Mutating a minibinder against a Deinococcus barstar family protein

The target is a barstar family protein from Deinococcus, possibly a single domain of it.

Target sequence: MNLSALTETGPTCVHFASVQEVAAFLEHPCDLAVFHLRGAELGSEAQVFSRVARAMGFPAWFEHHRDALGDGLRDLAWHPAHGYLLIVWDAEEASARALEVLRHSWECSAPSWHVPSDHDEFGPLHPTPFHLVLVGQESRVFSDPAGEG

Starting binder sequence: GLEEVREYIREVKERLRRLVEEGELTLEILKEKRKEVIGFYRRVSREGGSREALELLERAIRMLKQLFLYAKVAKRKGIDPEEAKREFFEIIDQ

In silico complex, binder last:
């Protein structure tokens, strides 16, 4: 997979990649703010909320529930950057429920980063890449998710 | 120019501080003020404003976004009014 798309705005679908592909990309991540999660730490919905908040530096008053996660992912005012990349290492170790919660929250938030609107009180001023990458052993960890991205 | 933007932002912050102190800052006020500042940013950008002026406005826009998020949390959790005031001031004074 060509991960150069991670530096650009584009379709809001999850990227699946091997450790080797992501490691190579991270040698030159350009101006992206890169955040790391471990699949083993994503065993429940509650862990998604707490682990994402910690990894992305959400303020201490941040609540740990789904609506709050969505608000935080659309905000990121405390970490301004030209683009954002969220990586889940060892994604096969995460619970399916946890990954679905994370994916959904990201999918609901990312479009406003890629295509800003003047009517979106949470949107950025400029098109800003925001991507989610799931990493594991090559193809056998990431059975084709039917292109649901 | 740049001095006009600095004065504008100072006035925005002073207004926000007064609203916080009086316990009158609302989600609607924050949403409308952010929309106003974004409009000013886009006008300054179209008129060829300096990078410094645009950066000041971008910071103000991010401040308003963060205030809005915190205000939502504070309302939902019923955070003690004095604790909320301290957090609002911290965000404004960043």
């Amino acid at each position: 997979m060509n991960l150069s798309a991670l530096t650009e705005t584009g379709p809001t679908c999850v990227h699946f990649a091997s450790v080797q592909e992501v490691a190579a990309f991270l040698e030159h991540p350009c101006d992206l703010a890169v955040f790391h999660l471990r699949g083993a730490e994503l065993g429940s919905e509650a862990q998604v909320f707490s682990r994402v908040a910690r990894a992305m530096g959400f303020p201490a008053w941040f609540e740990h529930h789904r609506d709050a996660l969505g608000d935080g992912l659309r905000d990121l005012a405390w970490h301004p950057a030209h683009g954002y990349l969220l990586i889940v290492w060892d994604a096969e170790e995460a619970s399916a429920r946890a990954l679905e919660v994370l994916r959904h929250s990201w999918e609901c938030s990312a479009p406003s980063w890629h295509v800003p609107s003047d009517h979106d009180e949470f949107g950025p001023l400029h098109p800003t890449p925001f991507h989610l990458v799931l990493v594991g052993q090559e193809s056998r960890v990431f059975s084709d998710p039917a292109g649901e991205g | 120019g740049l001095e006009e933007v600095r004065e504008y932002i100072r006035e925005v912050k002073e207004r926000l501080r007064r609203l916080v102190e009086e316990g009158e800052l609302t989600l609607e006020i924050l949403k409308e003020k952010r929309k106003e500042v974004i409009g000013f940013y886009r006008r300054v950008s179209r008129e060829g404003g300096s990078r410094e002026a645009l950066e000041l406005l971008e910071r103000a826009i991010r401040m308003l976004k963060q205030l809005f998020l915190y205000a939502k949390v504070a309302k939902r959790k019923g955070i003690d009014p004095e604790e909320a005031k301290r957090e609002f001031f911290e965000i404004i004074d960043q």

All structures and binding outcomes here are computer predictions, not measurements.

Is the binder stronger or weaker with arginine 34 to tyrosine?

Prediction: Stronger. In the binder's second helix, Arg34 hydrogen-bonds to the backbone of the target's Gly123. Tyr34 bonds to the backbone of Phe122 instead and also rests against that residue, so the gain may come from adding an aromatic contact. Elsewhere, the binder's Lys35 gains a salt bridge to the target's Glu121, while its Ile38 and Lys65 give up some contacts. This variant becomes the current lead.

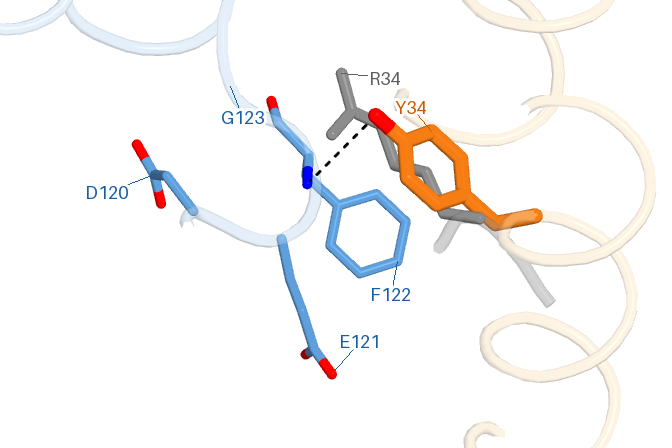
Arginine 34 to tyrosine beside the target's Glu121, Phe122 and Gly123, with the old side chain gray, the new one orange and target residues blue. Throughout, dashed lines are the polar contacts of just the one model drawn; the discussion ignores those that don't recur across predictions.

After tyrosine 34 to tryptophan, does the binder attach better than before?

Prediction: No, about as before. Trp34 lies against the target's Glu121 and Phe122 but lacks the tyrosine's backbone hydrogen bond, and the binder's Lys35 loses its salt bridge. Either ring seems able to cover this part of the target. Tyr34 stays.

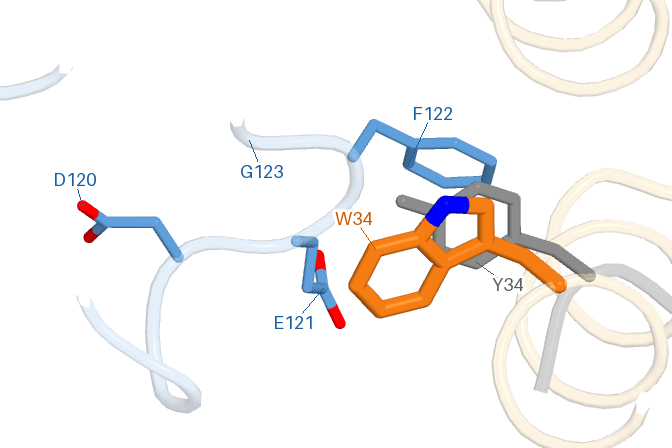
Tyrosine 34 to tryptophan, near the target's Glu121, Phe122 and Gly123.

Should phenylalanine 68 to asparagine go into an affinity-maturation round?

Prediction: Yes, it seems to boost binding. This third-helix position touches the target's Phe122 with either side chain, and the binder's Lys65 loses a hydrogen bond to the Phe122 backbone. The contacts do not explain the gain, though it suggests that a large ring is unnecessary here. Asn68 joins Tyr34 in the current lead.

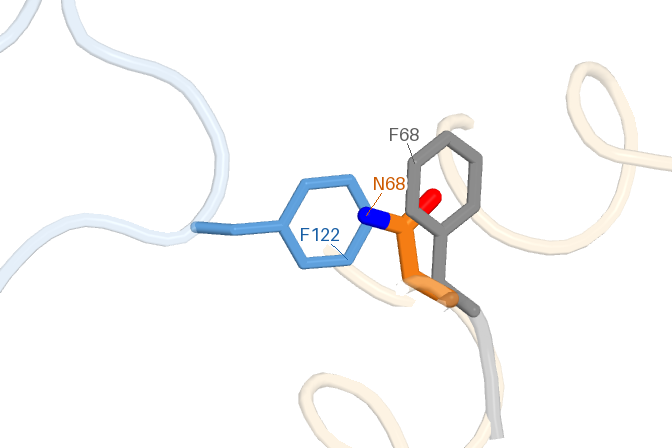
Phenylalanine 68 to asparagine, next to the target's Phe122.

How does glutamine 66 to methionine affect binding?

Prediction: Favourably, as binding improves. Gln66, in the third helix, meets the target's Ala77, whereas Met66 reaches Trp78 as well. A flexible, nonpolar side chain plausibly suits these hydrophobic neighbours better than an amide does. The binder's Arg76 also gains a salt bridge to the target's Asp71, and its Lys65 comes against Ala77. Met66 is carried forward.

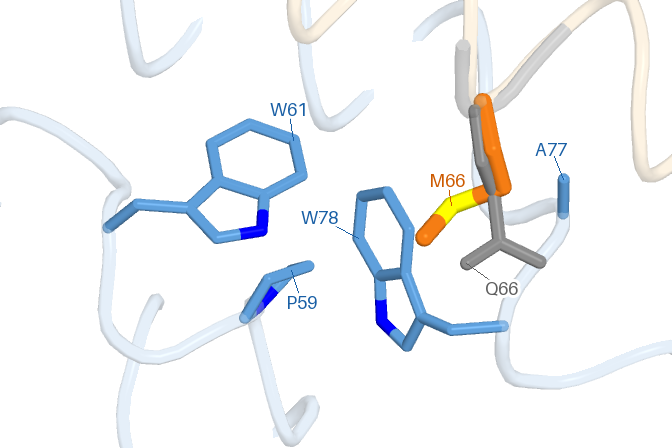
Glutamine 66 to methionine, with the target's Pro59, Trp61, Ala77 and Trp78.

Would arginine 42 to tyrosine be a gain or a loss for binding?

Prediction: A large loss. Arg42, in the second helix, only grazes the target's Asp118. Tyr42 leans on Leu125 and hydrogen-bonds to its backbone, but contacts shift across the interface: among other changes, the binder's Tyr34 leaves Glu121 and its Glu87 loses a hydrogen bond to Trp61. The ring may gain its local contact by unsettling the wider fit. The current lead keeps Arg42.

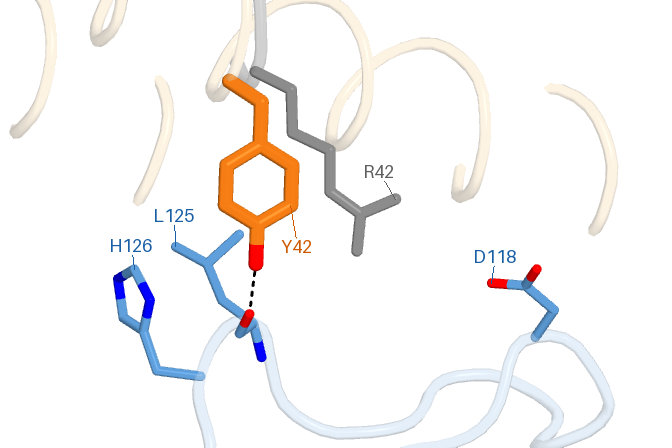
Arginine 42 to tyrosine, near the target's Asp118, Leu125 and His126.

What is the binding outcome of arginine 76 to lysine?

Prediction: A reduction. Late in the third helix, Arg76 forms salt bridges with the target's Glu63 and Asp71. Lys76 loses these and merely brushes His65 and Asp67. Positive charge alone is evidently not enough, probably because arginine's longer reach and broad guanidinium group are needed to span the acidic residues. Arg76 is retained.

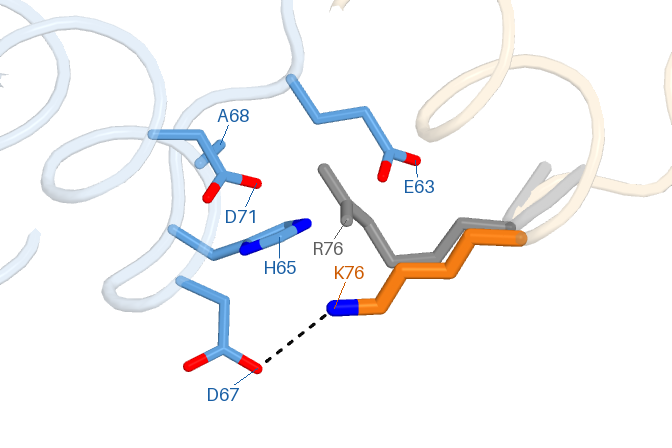
Arginine 76 to lysine, among the target's Glu63, His65, Asp67 and Asp71.

Does glutamate 87 to glutamine make the binder stronger or weaker?

Prediction: Neither. From the fourth helix, Glu87 touches the target's Trp61 and hydrogen-bonds to it. Gln87 keeps the contact without the bond, suggesting that neither the bond nor the negative charge contributes much. The current lead is unchanged.

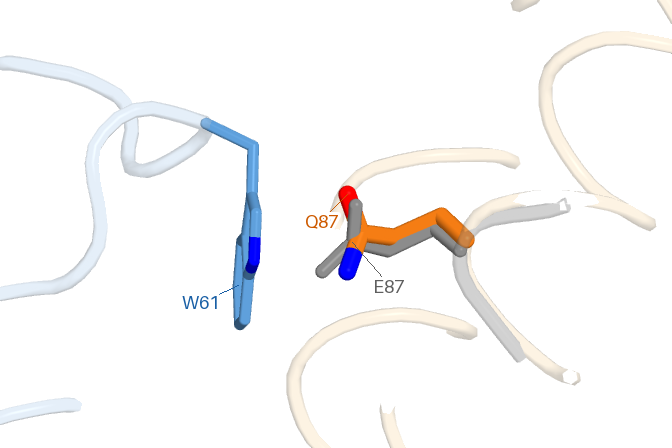
Glutamate 87 to glutamine, beside the target's Trp61.

With arginine 86 to lysine, does the binder hold the target any better?

Prediction: No, much as before. Neither side chain at this fourth-helix position makes lasting contact with the target, and the positive charge is preserved. The mutation is not adopted.

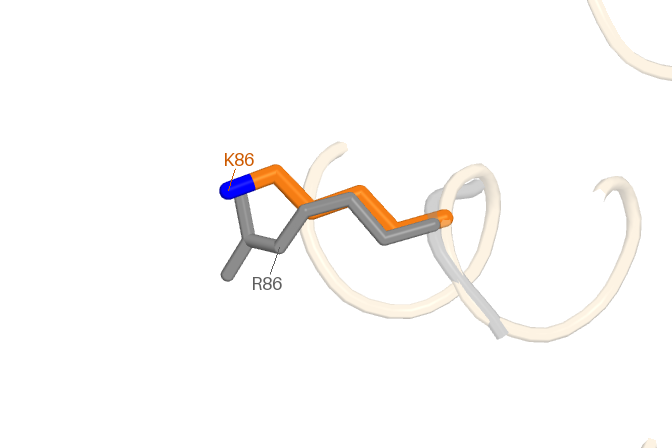
Arginine 86 to lysine, with no target residue close enough to show.

Does leucine 56 to alanine belong in an affinity-maturation round?

Prediction: It is optional, since binding seems unaffected. Position 56 is in the third helix but off the interface, whether it holds leucine or the smaller alanine. The binder's Met66 picks up a contact with the target's Pro59, to no evident benefit. Leu56 stays.

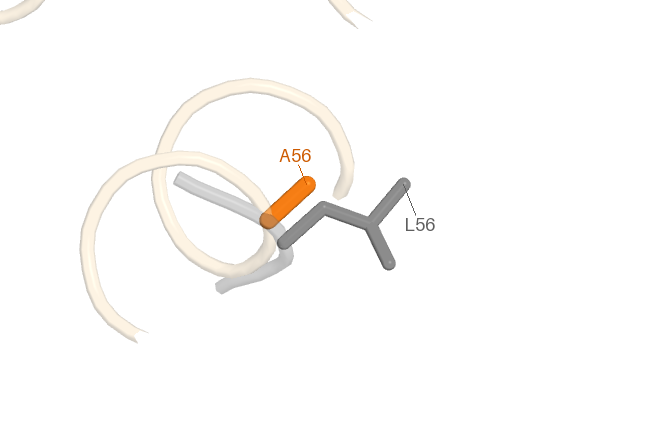
Leucine 56 to alanine, with no target residue near enough to draw.

What effect does serine 45 to glutamate have on binding?

Prediction: A neutral one. Ser45, in the second helix, has no stable contact with the target, and Glu45 only skims its His126. The binder's Arg42 gains packing and a backbone hydrogen bond with Leu125, while its Tyr41 loses a hydrogen bond to His126. These changes may offset each other, and Ser45 is kept.

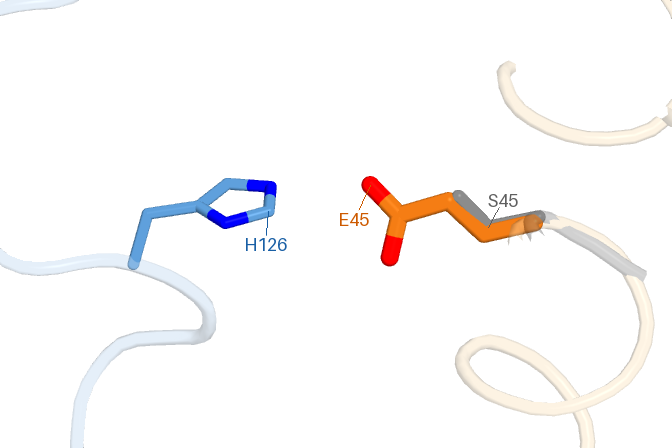
Serine 45 to glutamate, near the target's His126.

Is lysine 65 to tryptophan a gain or a loss for binding?

Prediction: A large loss. Lys65, midway along the third helix, lies against the target's Asp75 and Ala77 and hydrogen-bonds to the Asp75 backbone. Trp65 spreads further, to Trp113, Phe122, Gly123 and Pro124, and bonds to the Gly123 backbone instead. Meanwhile the binder's Lys31 loses contact with Phe122 and its Tyr41 stops packing against His126. The bulky ring may crowd the interface, and it also removes a positive charge beside an aspartate. Lys65 remains.

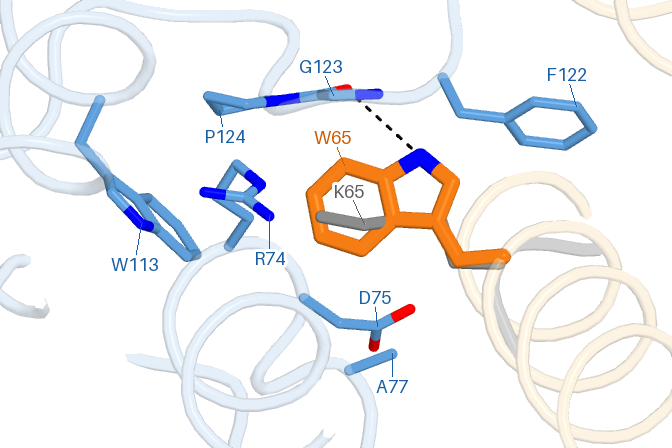
Lysine 65 to tryptophan, with the target's Asp75, Ala77, Trp113, Phe122, Gly123 and Pro124.

What happens to binding with glutamate 7 to arginine?

Prediction: No meaningful shift. This first-helix position stays clear of the target before and after, which probably explains why even a charge reversal is tolerated. The current lead keeps Glu7.

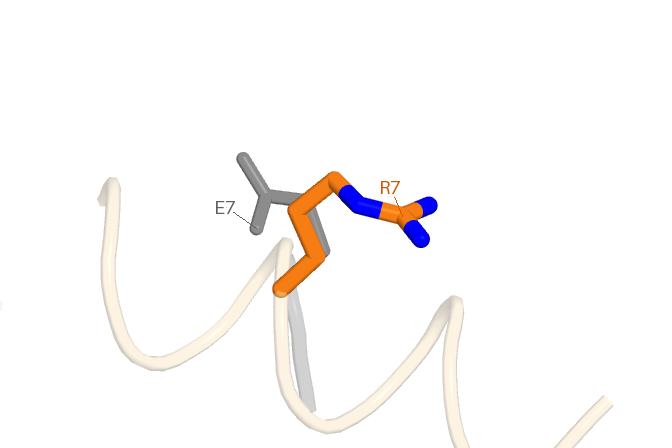
Glutamate 7 to arginine, with no target residue within drawing range.

Stronger or weaker: the binder with lysine 77 to arginine?

Prediction: Neither. At the end of the third helix, both side chains rest against the target's Glu63. Arg77 adds a hydrogen bond to the Trp61 backbone without apparent benefit, so either long, basic residue seems to serve. Lys77 stays.

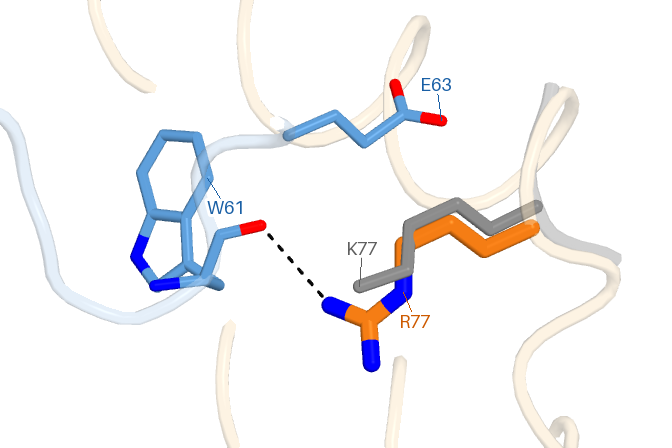
Lysine 77 to arginine, beside the target's Trp61 and Glu63.

Does the binder attach better after valine 73 to aspartate?

Prediction: No, it attaches far less well. Val73, in the third helix, nestles against the target's Trp61 and Glu63. Asp73 still touches Trp61 and hydrogen-bonds to the Glu63 backbone, but it puts a negative charge between an aromatic ring and another acid. Shedding water there and repelling Glu63 probably cost more than the bond returns. The binder's Tyr34, Tyr41 and Lys65 also lose contacts. Val73 is retained.

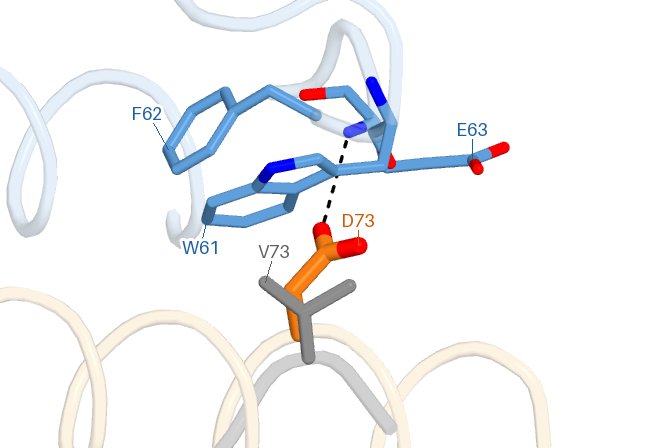
Valine 73 to aspartate, against the target's Trp61, Phe62 and Glu63.

Should arginine 76 to tryptophan be taken into affinity maturation?

Prediction: No, it seems to undermine binding. Trp76 lies across the target's His65, Asp67, Ala68 and Asp71, but cannot form arginine's salt bridges to Glu63 and Asp71. Together with the lysine variant, this suggests that those bridges matter more than the surface covered. The current lead keeps Arg76.

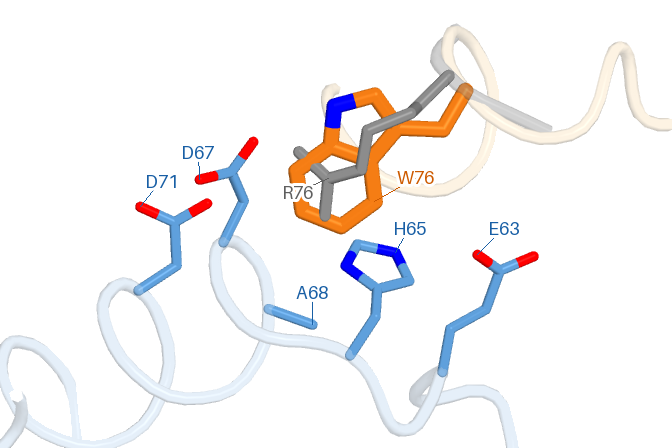
Arginine 76 to tryptophan, among the target's Glu63, His65, Asp67, Ala68 and Asp71.

How would you characterise the effect of tyrosine 70 to phenylalanine?

Prediction: Neutral, with binding essentially unaltered. Both rings sit against the target's Trp61 from the third helix, so the tyrosine hydroxyl appears dispensable. The binder's Lys77 gains a hydrogen bond to the Trp61 backbone, again without evident benefit. Tyr70 stays.

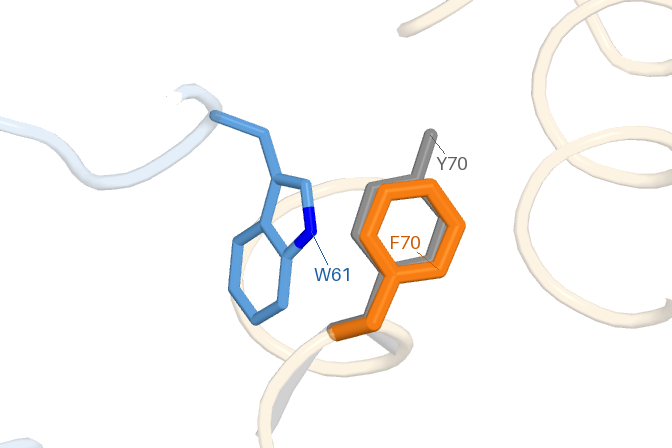
Tyrosine 70 to phenylalanine, next to the target's Trp61.

Would tyrosine 70 to tryptophan count as a gain or a loss?

Prediction: A loss. Trp70 meets the target's Trp61 just as tyrosine does, so the contacts do not account for the drop. Since phenylalanine is tolerated, the larger double ring may simply fit less comfortably. Tyr70 is kept.

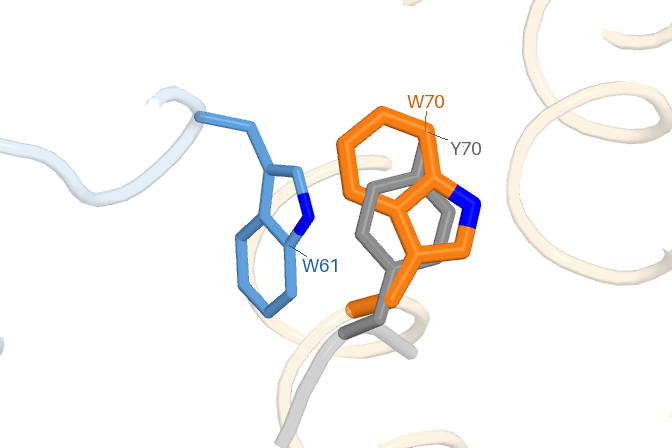
Tyrosine 70 to tryptophan, next to the target's Trp61.

Which design comes out best overall?

Prediction: The one combining arginine 34 to tyrosine, phenylalanine 68 to asparagine and glutamine 66 to methionine. It is expected to bind far better than the starting design, and its interface is modelled with confidence.

Final binder sequence: GLEEVREYIREVKERLRRLVEEGELTLEILKEKYKEVIGFYRRVSREGGSREALELLERAIRMLKMLNLYAKVAKRKGIDPEEAKREFFEIIDQ

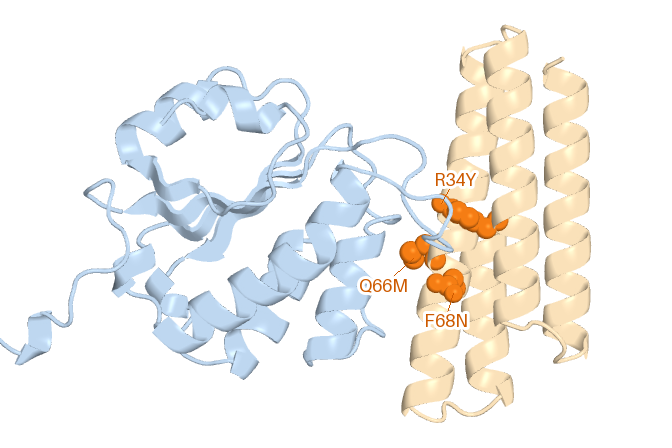
The final complex, with the target pale blue, the binder pale orange and the side chains that differ from the start as orange spheres.

What does this target want from a binder?

The predictions favour a third helix that covers the target's Trp61, Ala77 and Trp78 with modestly sized nonpolar side chains: Met66, Val73 and a single aromatic ring at position 70. The binder's Leu69 also lies at the heart of this patch, though it is untested. Basic residues meet the nearby acids, with Lys65 at the target's Asp75, the untested Lys72 at Asp71, and Arg76 bridging Glu63 and Asp71.

Against the target's Phe122, the predictions favour tyrosine or tryptophan at binder position 34, and asparagine over phenylalanine at 68. The binder's Ile38 and Tyr41, also untested, extend the interface to the target's Leu125 and His126. The mutations tried at binder positions 7, 45, 56, 77, 86 and 87 make little predicted difference.

The computed outcomes argue most strongly against tyrosine at 42, tryptophan at 65 and aspartate at 73, and also against tryptophan at 70 and lysine or tryptophan at 76. Several of these add contacts yet lower predicted binding, so matching size and charge appears to matter more than touching more of the target.